The target was a small heat shock protein (SHSP) domain-containing protein from Pseudomonadota, and the sequence used may be just one domain of it. The site lay mostly on β-strands, where hydrophobic and charged side chains sit close together.

Target sequence: MSSRDLTMWMWAEACRLLEQAERRHRQFFRLGDLGGAQLAWEPPVDIFEDEGGILIVVALPGVPAERIEVSIDARTVVVRARRQIPFGARSVAIHRLEIPHGYFERRIQLPATQLELGARELIDGCLILSMRKVR

The binder was a 121-residue nanobody, starting from: EVQLVESGGGVVQPGGSLRLSCAASGFSSPPLFMYWYRQAAGIERELIARIFGFILTTYVDSVKGRFTISRDNSENTMYLQMNSLRAEDTGLYYCAALPDGSGKIGAEKYWGQGTLVTVSS

Here is the predicted structure of the unmutated complex.
Amino acid sequence: MSSRDLTMWMWAEACRLLEQAERRHRQFFRLGDLGGAQLAWEPPVDIFEDEGGILIVVALPGVPAERIEVSIDARTVVVRARRQIPFGARSVAIHRLEIPHGYFERRIQLPATQLELGARELIDGCLILSMRKVR
Amino acid sequence: EVQLVESGGGVVQPGGSLRLSCAASGFSSPPLFMYWYRQAAGIERELIARIFGFILTTYVDSVKGRFTISRDNSENTMYLQMNSLRAEDTGLYYCAALPDGSGKIGAEKYWGQGTLVTVSS
């Protein structure tokens, strides 16, 4: 088991224990479904709507564009991503490690209104997605 | 067929104001992601403002508090209100838009031809 895999497992377990106490008033990354093929963080999202469509903002700090996948599965937008931090051959002292790393997956249910995926952009560590209402 | 057309550029004194417009046409749907860039002589184009839909706007530090990006209710025209203009704001101002349905993050933008803003006494 790689050091990345061990770190991901430990981090995921710690976040699961904290969720019950802090869920109601905090915006933070949450551990996703543990029953799937791999552990994944659920990044926080903002969702806005106007007359023309829906704007979705997903927090993916430090994730490069080539490691982000966006798909529509029926009426669900699925965002998958991966963030690594280097531990390589260099010896480093870790004083704090709080920004999630490893795999990210967020499933966003859309209303029954017909929607198409519009444009997407990565800005300041956030993925910005538009969904256009189809008439 | 797809076009972005800027207008409203001109000569203005320091401290003055201008309002730029960008008219979008030929798109199957009005683009939700639109941008203003500027280019001073001999320098790369720099992004100065973004608008996503009607709600989310961002600005580079050099124009914050002085410039305001907006769009009309039809989503066919985007504006840049430029106040408290300075000599360093002189340049060619470009409108840009991301096409819907690009499939990839970082898809190529459509660009306008630019409108010239000159700030001089």
């Amino acid at each position: 088991m790689s050091s990345r895999d061990l770190t991901m497992w430990m981090w995921a377990e710690a976040c699961r224990l904290l969720e019950q106490a802090e869920r109601r008033h905090r915006q933070f990354f949450r551990l996703g479904d543990l029953g799937g093929a791999q552990l994944a963080w659920e990044p926080p999202v903002d969702i806005f709507e106007d007359e023309g469509g829906i704007l979705i903002v997903v927090a993916l700090p430090g994730v490069p564009a080539e490691r982000i996948e966006v798909s529509i599965d029926a009426r669900t937008v699925v965002v998958r991503a991966r963030r690594q931090i280097p531990f390589g051959a260099r010896s480093v002292a870790i004083h704090r490690l709080e920004i999630p790393h490893g795999y990210f997956e967020r499933r966003i249910q859309l209303p029954a209104t017909q929607l198409e995926l519009g444009a997407r952009e990565l800005i300041d560590g956030c993925l910005i997605l538009s969904m256009r209402k189809v008439r | 067929e797809v076009q972005l057309v800027e207008s409203g550029g001109g000569v203005v004194q320091p401290g003055g104001s201008l309002r730029l417009s960008c008219a979008a046409s030929g798109f199957s749907s009005p683009p939700l992601f639109m941008y203003w860039y500027r280019q001073a002589a001999g320098i790369e184009r720099e992004l100065i403002a973004r608008i996503f839909g009607f709600i989310l706007t961002t600005y580079v530090d050099s124009v914050k508090g002085r410039f305001t990006i907006s769009r009309d209710n039809s989503e066919n025209t985007m504006y840049l209100q430029m106040n408290s203009l300075r000599a360093e704001d002189t340049g060619l101002y470009y409108c840009a838009a991301l096409p819907d349905g690009s499939g990839k993050i970082g898809a190529e933008k459509y660009w306008g031809q630019g409108t010239l803003v000159t700030v001089s006494s």

Each candidate was made from the current lead and ranked against it. All structures and outcomes here reflect a computer model's view of the interface, not laboratory measurements. Numbering is sequential along each chain rather than by an antibody scheme.

## Candidate 1: G103E

The sequence containing G103E, in CDR3, was predicted to bind more tightly. The starting nanobody could not be placed reliably on the target, whereas E103 now made a hydrogen bond from its backbone to target R120. Glutamate may have helped by restraining a flexible loop and bringing negative charge near the arginine. This became the current lead.

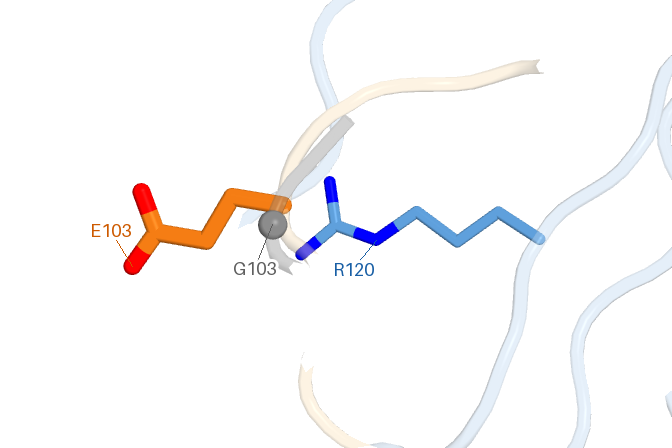
G103E beside target R120, with the old side chain in gray, the new one in orange and the target in blue. In every panel, a dashed line is a polar contact in that particular model; the description keeps to bonds found in a majority of the models.

## Candidate 2: P30F and L32S

The computed verdict on P30F and L32S, both in CDR1, was a large gain. Binder L32 had rested against target S130 and R132, and the smaller, polar S32 hydrogen-bonded to S130 instead. Position 30 lost its backbone hydrogen bond to target R132, and F30 found no lasting partner.

Meanwhile, binder S29 picked up a hydrogen bond to that arginine, and binder G101 paired backbones with target L117. The loops seem to have settled into a better fit, though neither replacement can be credited alone. Both were carried forward.

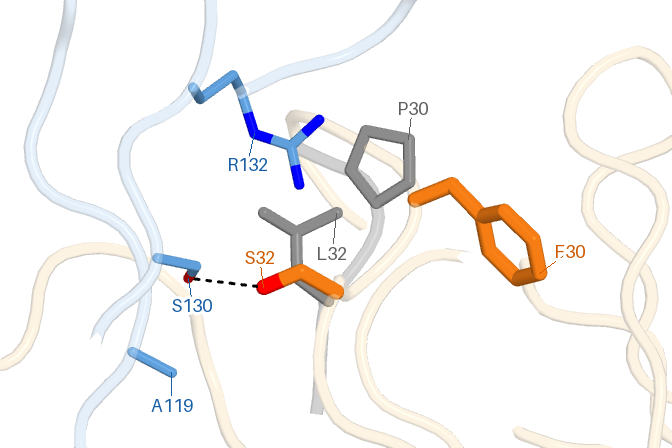
P30F and L32S with target A119, S130 and R132.

## Candidate 3: F33Y

Given F33Y in CDR1, the variant was expected to fall far short of the current lead. Binder F33 had nestled among target L55, A119 to E121, and I128 to S130. With tyrosine, no reliable binding arrangement emerged, perhaps because this partly hydrophobic surface had neither room nor a partner for the added hydroxyl. F33 stayed.

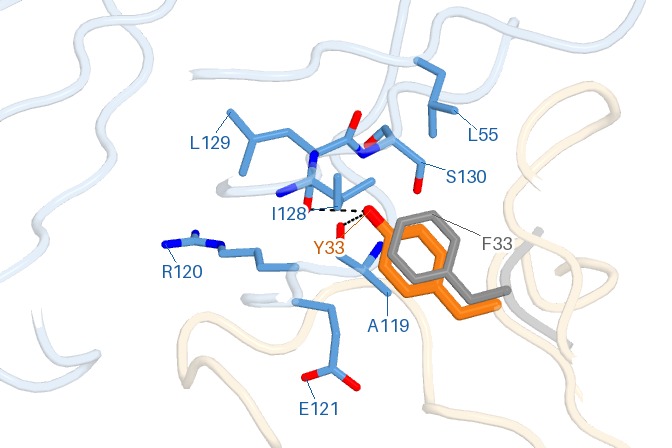
F33Y among target L55, A119 to E121, and I128 to S130.

## Candidate 4: L98A and E103S

Against the current lead, the modelled outcome for L98A and E103S in CDR3 was a loss. Shortening binder L98 removed its packing against target E121, leaving a faint touch on A119. S103 only grazed target R120, and the backbone hydrogen bonds to that residue from binder positions 103 and 106 disappeared. Either replacement could have been responsible, and neither was kept.

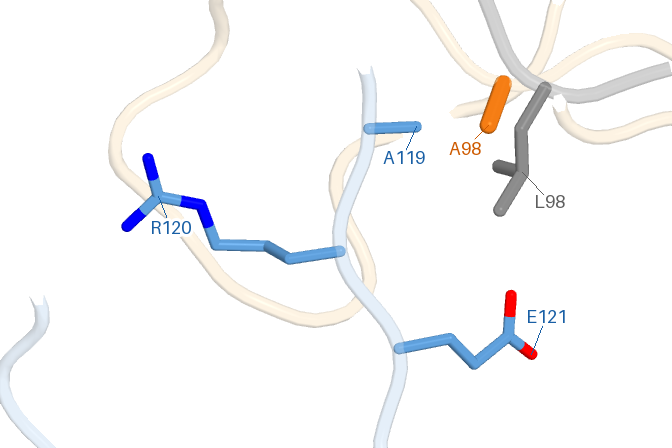
L98A with target A119, R120 and E121.

## Candidate 5: P99F and I105Q

In the prediction, the CDR3 replacements P99F and I105Q made the binder far less sticky. Binder I105 had packed against target A65, I68, R120, E121 and L127, but glutamine retained only A65, plausibly because a polar amide suits that largely hydrophobic patch poorly. P99 had brushed target G118 and A119, while F99 held no steady contact.

Binder L56 gained packing against target I128, but the binder's S29 and S32 hydrogen bonds and L98 packing were lost. Removing a rigid proline may also have altered the loop, so the blame could not be divided. Both were dropped.

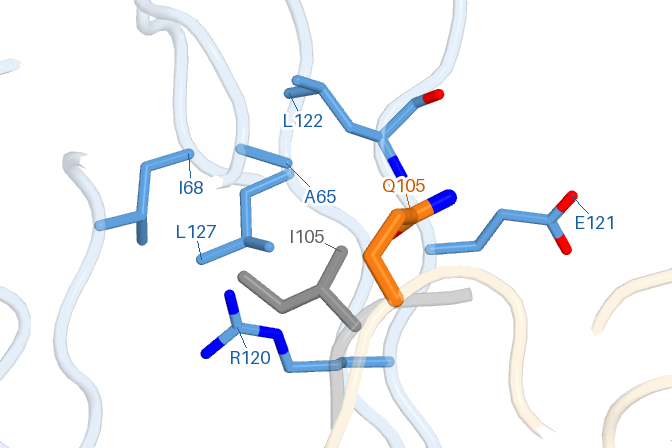
I105Q with target A65, I68, R120 to L122, and L127.

## Candidate 6: E103I

Introducing E103I in CDR3 gave looser predicted binding. Isoleucine kept the backbone hydrogen bond to target R120, and binder F54 gained one to target D50. However, binder G101 and G106 lost their backbone pairing with target L117 and R120, respectively. Together with the glycine and serine variants, this suggested that glutamate's charge helped seat the loop. E103 stayed.

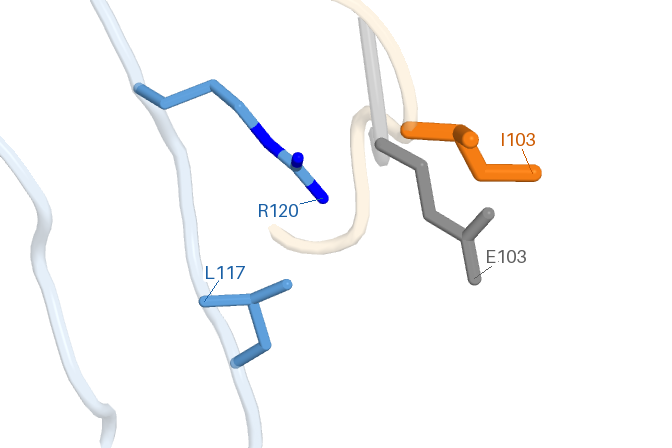
E103I with target L117 and R120.

## Candidate 7: G101Y

The sequence containing G101Y, in CDR3, was predicted to bind about as tightly as the current lead. Glycine's backbone hydrogen bonds with target L117 and G118 gave way to tyrosine packing against them. Binder S102 paired with the backbone of target G118, and binder F52 and L56 gained packing, while S32, Y35 and D100 each lost an interaction. The trades apparently cancelled, and G101 was retained.

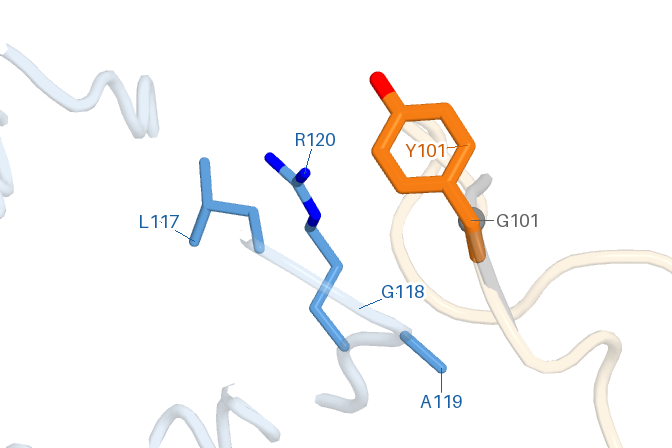
G101Y alongside target L117 to R120.

## Candidate 8: G53L

The computed call for G53L in CDR2 was a gain. The binder's glycine had made no lasting contact, whereas leucine reached the target's own G53 and I54. Binder F54 also gained a backbone hydrogen bond to target D50, although binder L56 eased off target L55. A glycine on the target leaves its backbone accessible, which probably gave leucine a surface to cover. This became the current lead.

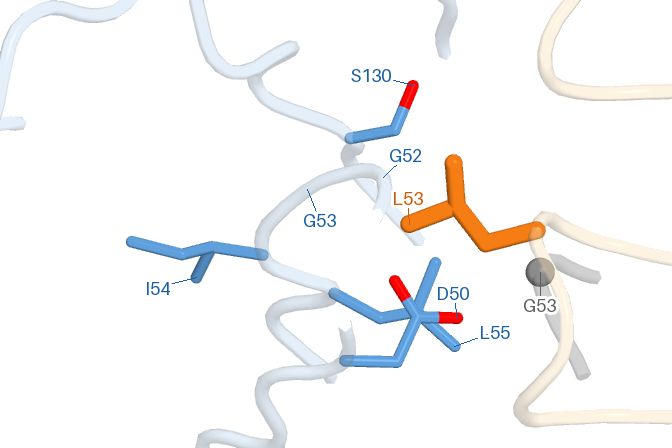
Binder G53L with target D50, G52 to L55, and S130.

## Candidate 9: I55N

With I55N in CDR2, the variant was expected to trail the current lead by a wide margin. Binder I55 had lain against target F48, E49, D50 and L55, and asparagine kept none of those contacts. Binder F54 moved onto target F48, E49 and G53, but binder F52 and L53 lost packing. A hydrophobic side chain here seemed to anchor the loop, and I55 stayed.

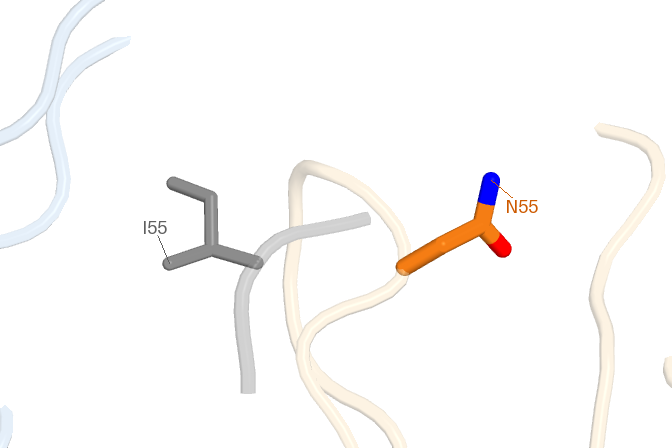
I55N, with the old binder laid onto the new pose and no target residue near enough to draw.

## Candidate 10: S29P and S32W

Relative to the current lead, the modelled result of S29P and S32W in CDR1 was a large loss. The serines had hydrogen-bonded to target R132 and S130, respectively, and without them the binder could not be confidently positioned. Proline removes a hydroxyl and constrains the backbone, while tryptophan adds considerable bulk. Either could have spoiled the fit, and both were discarded.

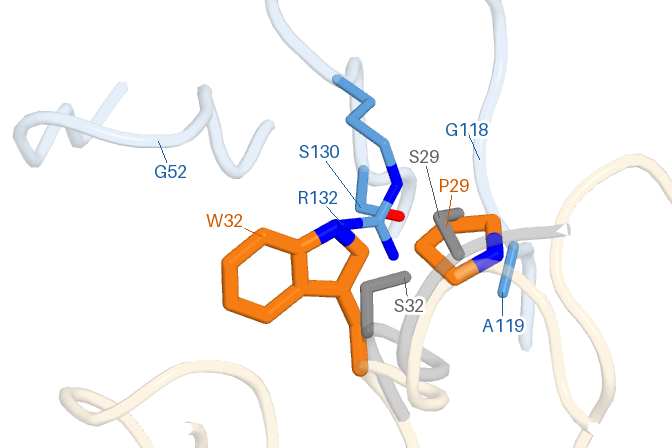
S29P and S32W with target G52, G118, A119, S130 and R132.

## Candidate 11: L98V

L98V in CDR3 left the binder about as sticky as before, according to the prediction. Valine gave up leucine's packing against target E121 and only skimmed A119, while binder S29 and E103 gained packing against target R132 and R120, respectively. The leucine contact therefore looked dispensable, but the current lead was unchanged.

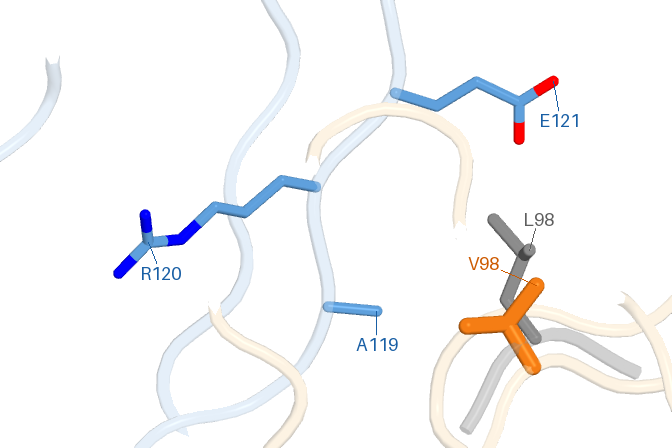
L98V with target A119, R120 and E121.

## Candidate 12: L56W

Introducing L56W in CDR2 held predicted binding roughly steady. Binder L56 had only brushed target L55 and I128, whereas tryptophan packed against both, as well as F48 and V57. The contacts did not explain why this broader coverage brought no benefit. L56 stayed.

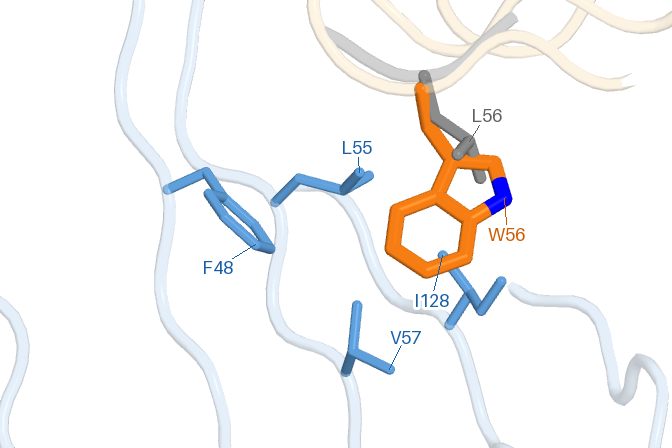
L56W with target F48, L55, V57 and I128.

## Candidate 13: S102V

The sequence containing S102V, in CDR3, was predicted to bind far more loosely. Serine had made only glancing contact with target L117, G118 and R120, yet valine left the binder without a dependable placement. Such light contacts did not account for the loss, though a β-branched side chain may have disturbed the loop's shape. S102 was retained.

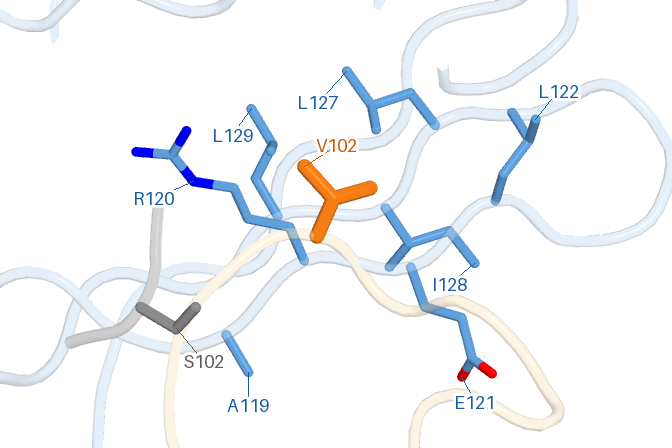
S102V laid onto the earlier design's pose, with target A119 to L122 and L127 to L129.

## Candidate 14: S28E

The computed verdict on S28E in CDR1 was essentially no change. Neither serine nor glutamate engaged the target consistently, which probably explains why the added charge mattered so little. The replacement was not kept.

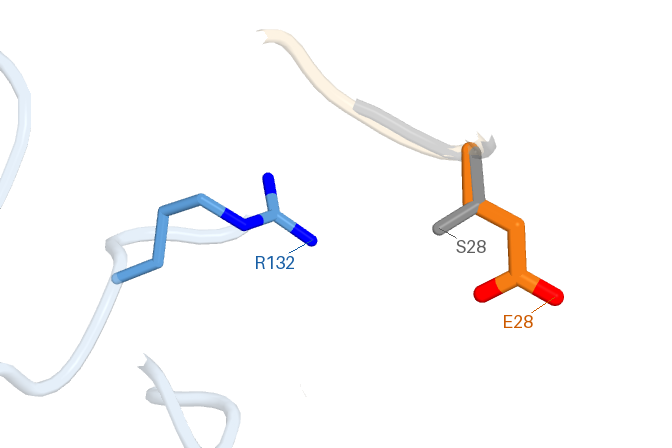
S28E with target R132.

## Candidate 15: F33V

Given F33V in CDR1, the variant was expected to fall far behind the current lead. The ring had spanned target L55, A119, R120, E121, I128 and S130, but valine reached only A119. Binder G106 also lost its backbone pairing with target R120, and new contacts from binder S32, F52 and L56 did not compensate. Alongside F33Y, this suggested a need for both phenylalanine's size and its nonpolar ring. F33 stayed.

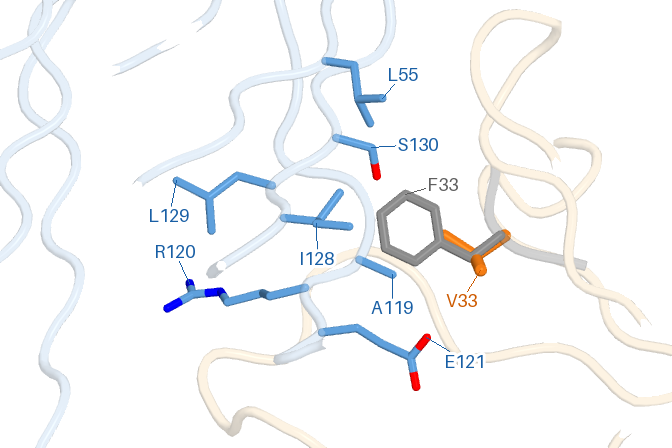
F33V among target L55, A119 to E121, and I128 to S130.

## What the predictions favored

Candidate 8 was the best design overall, carrying P30F, L32S, G53L and G103E, and it was predicted to bind far better than the start.

Its sequence: EVQLVESGGGVVQPGGSLRLSCAASGFSSFPSFMYWYRQAAGIERELIARIFLFILTTYVDSVKGRFTISRDNSENTMYLQMNSLRAEDTGLYYCAALPDGSEKIGAEKYWGQGTLVTVSS

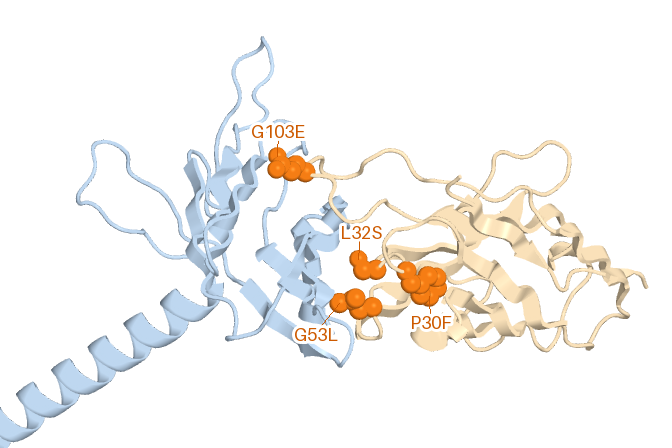
The whole final complex, with the target pale blue, the binder pale orange and side chains that differ from the start as orange spheres.

The predictions favored a hydrophobic anchor in each binder loop. In CDR1 this was F33, bridging the target's strands. In CDR2 it was I55 near target F48 and L55, supported by binder L53. In CDR3 it was probably I105, against target I68 and L127, though that position was only changed as part of a pair.

Polar contacts surrounded these anchors. The higher-ranked designs had small hydrogen-bonding serines at binder positions 29 and 32, facing target R132 and S130, and glutamate at 103 near target R120. In the best design, binder G101 and G106 paired with the target backbone along L117 to R120, while binder D100 and K109, neither of them varied, formed salt bridges with target R132 and E121.

The predictions argued against shrinking F33 or adding a hydroxyl to it, making the other anchors polar, and placing β-branched hydrophobic residues at 102 or 103. Proline at 29 combined with tryptophan at 32 also fared badly. Binder positions 28, 56, 98 and 101 tolerated the single replacements tried, but extra contact alone did not ensure tighter predicted binding.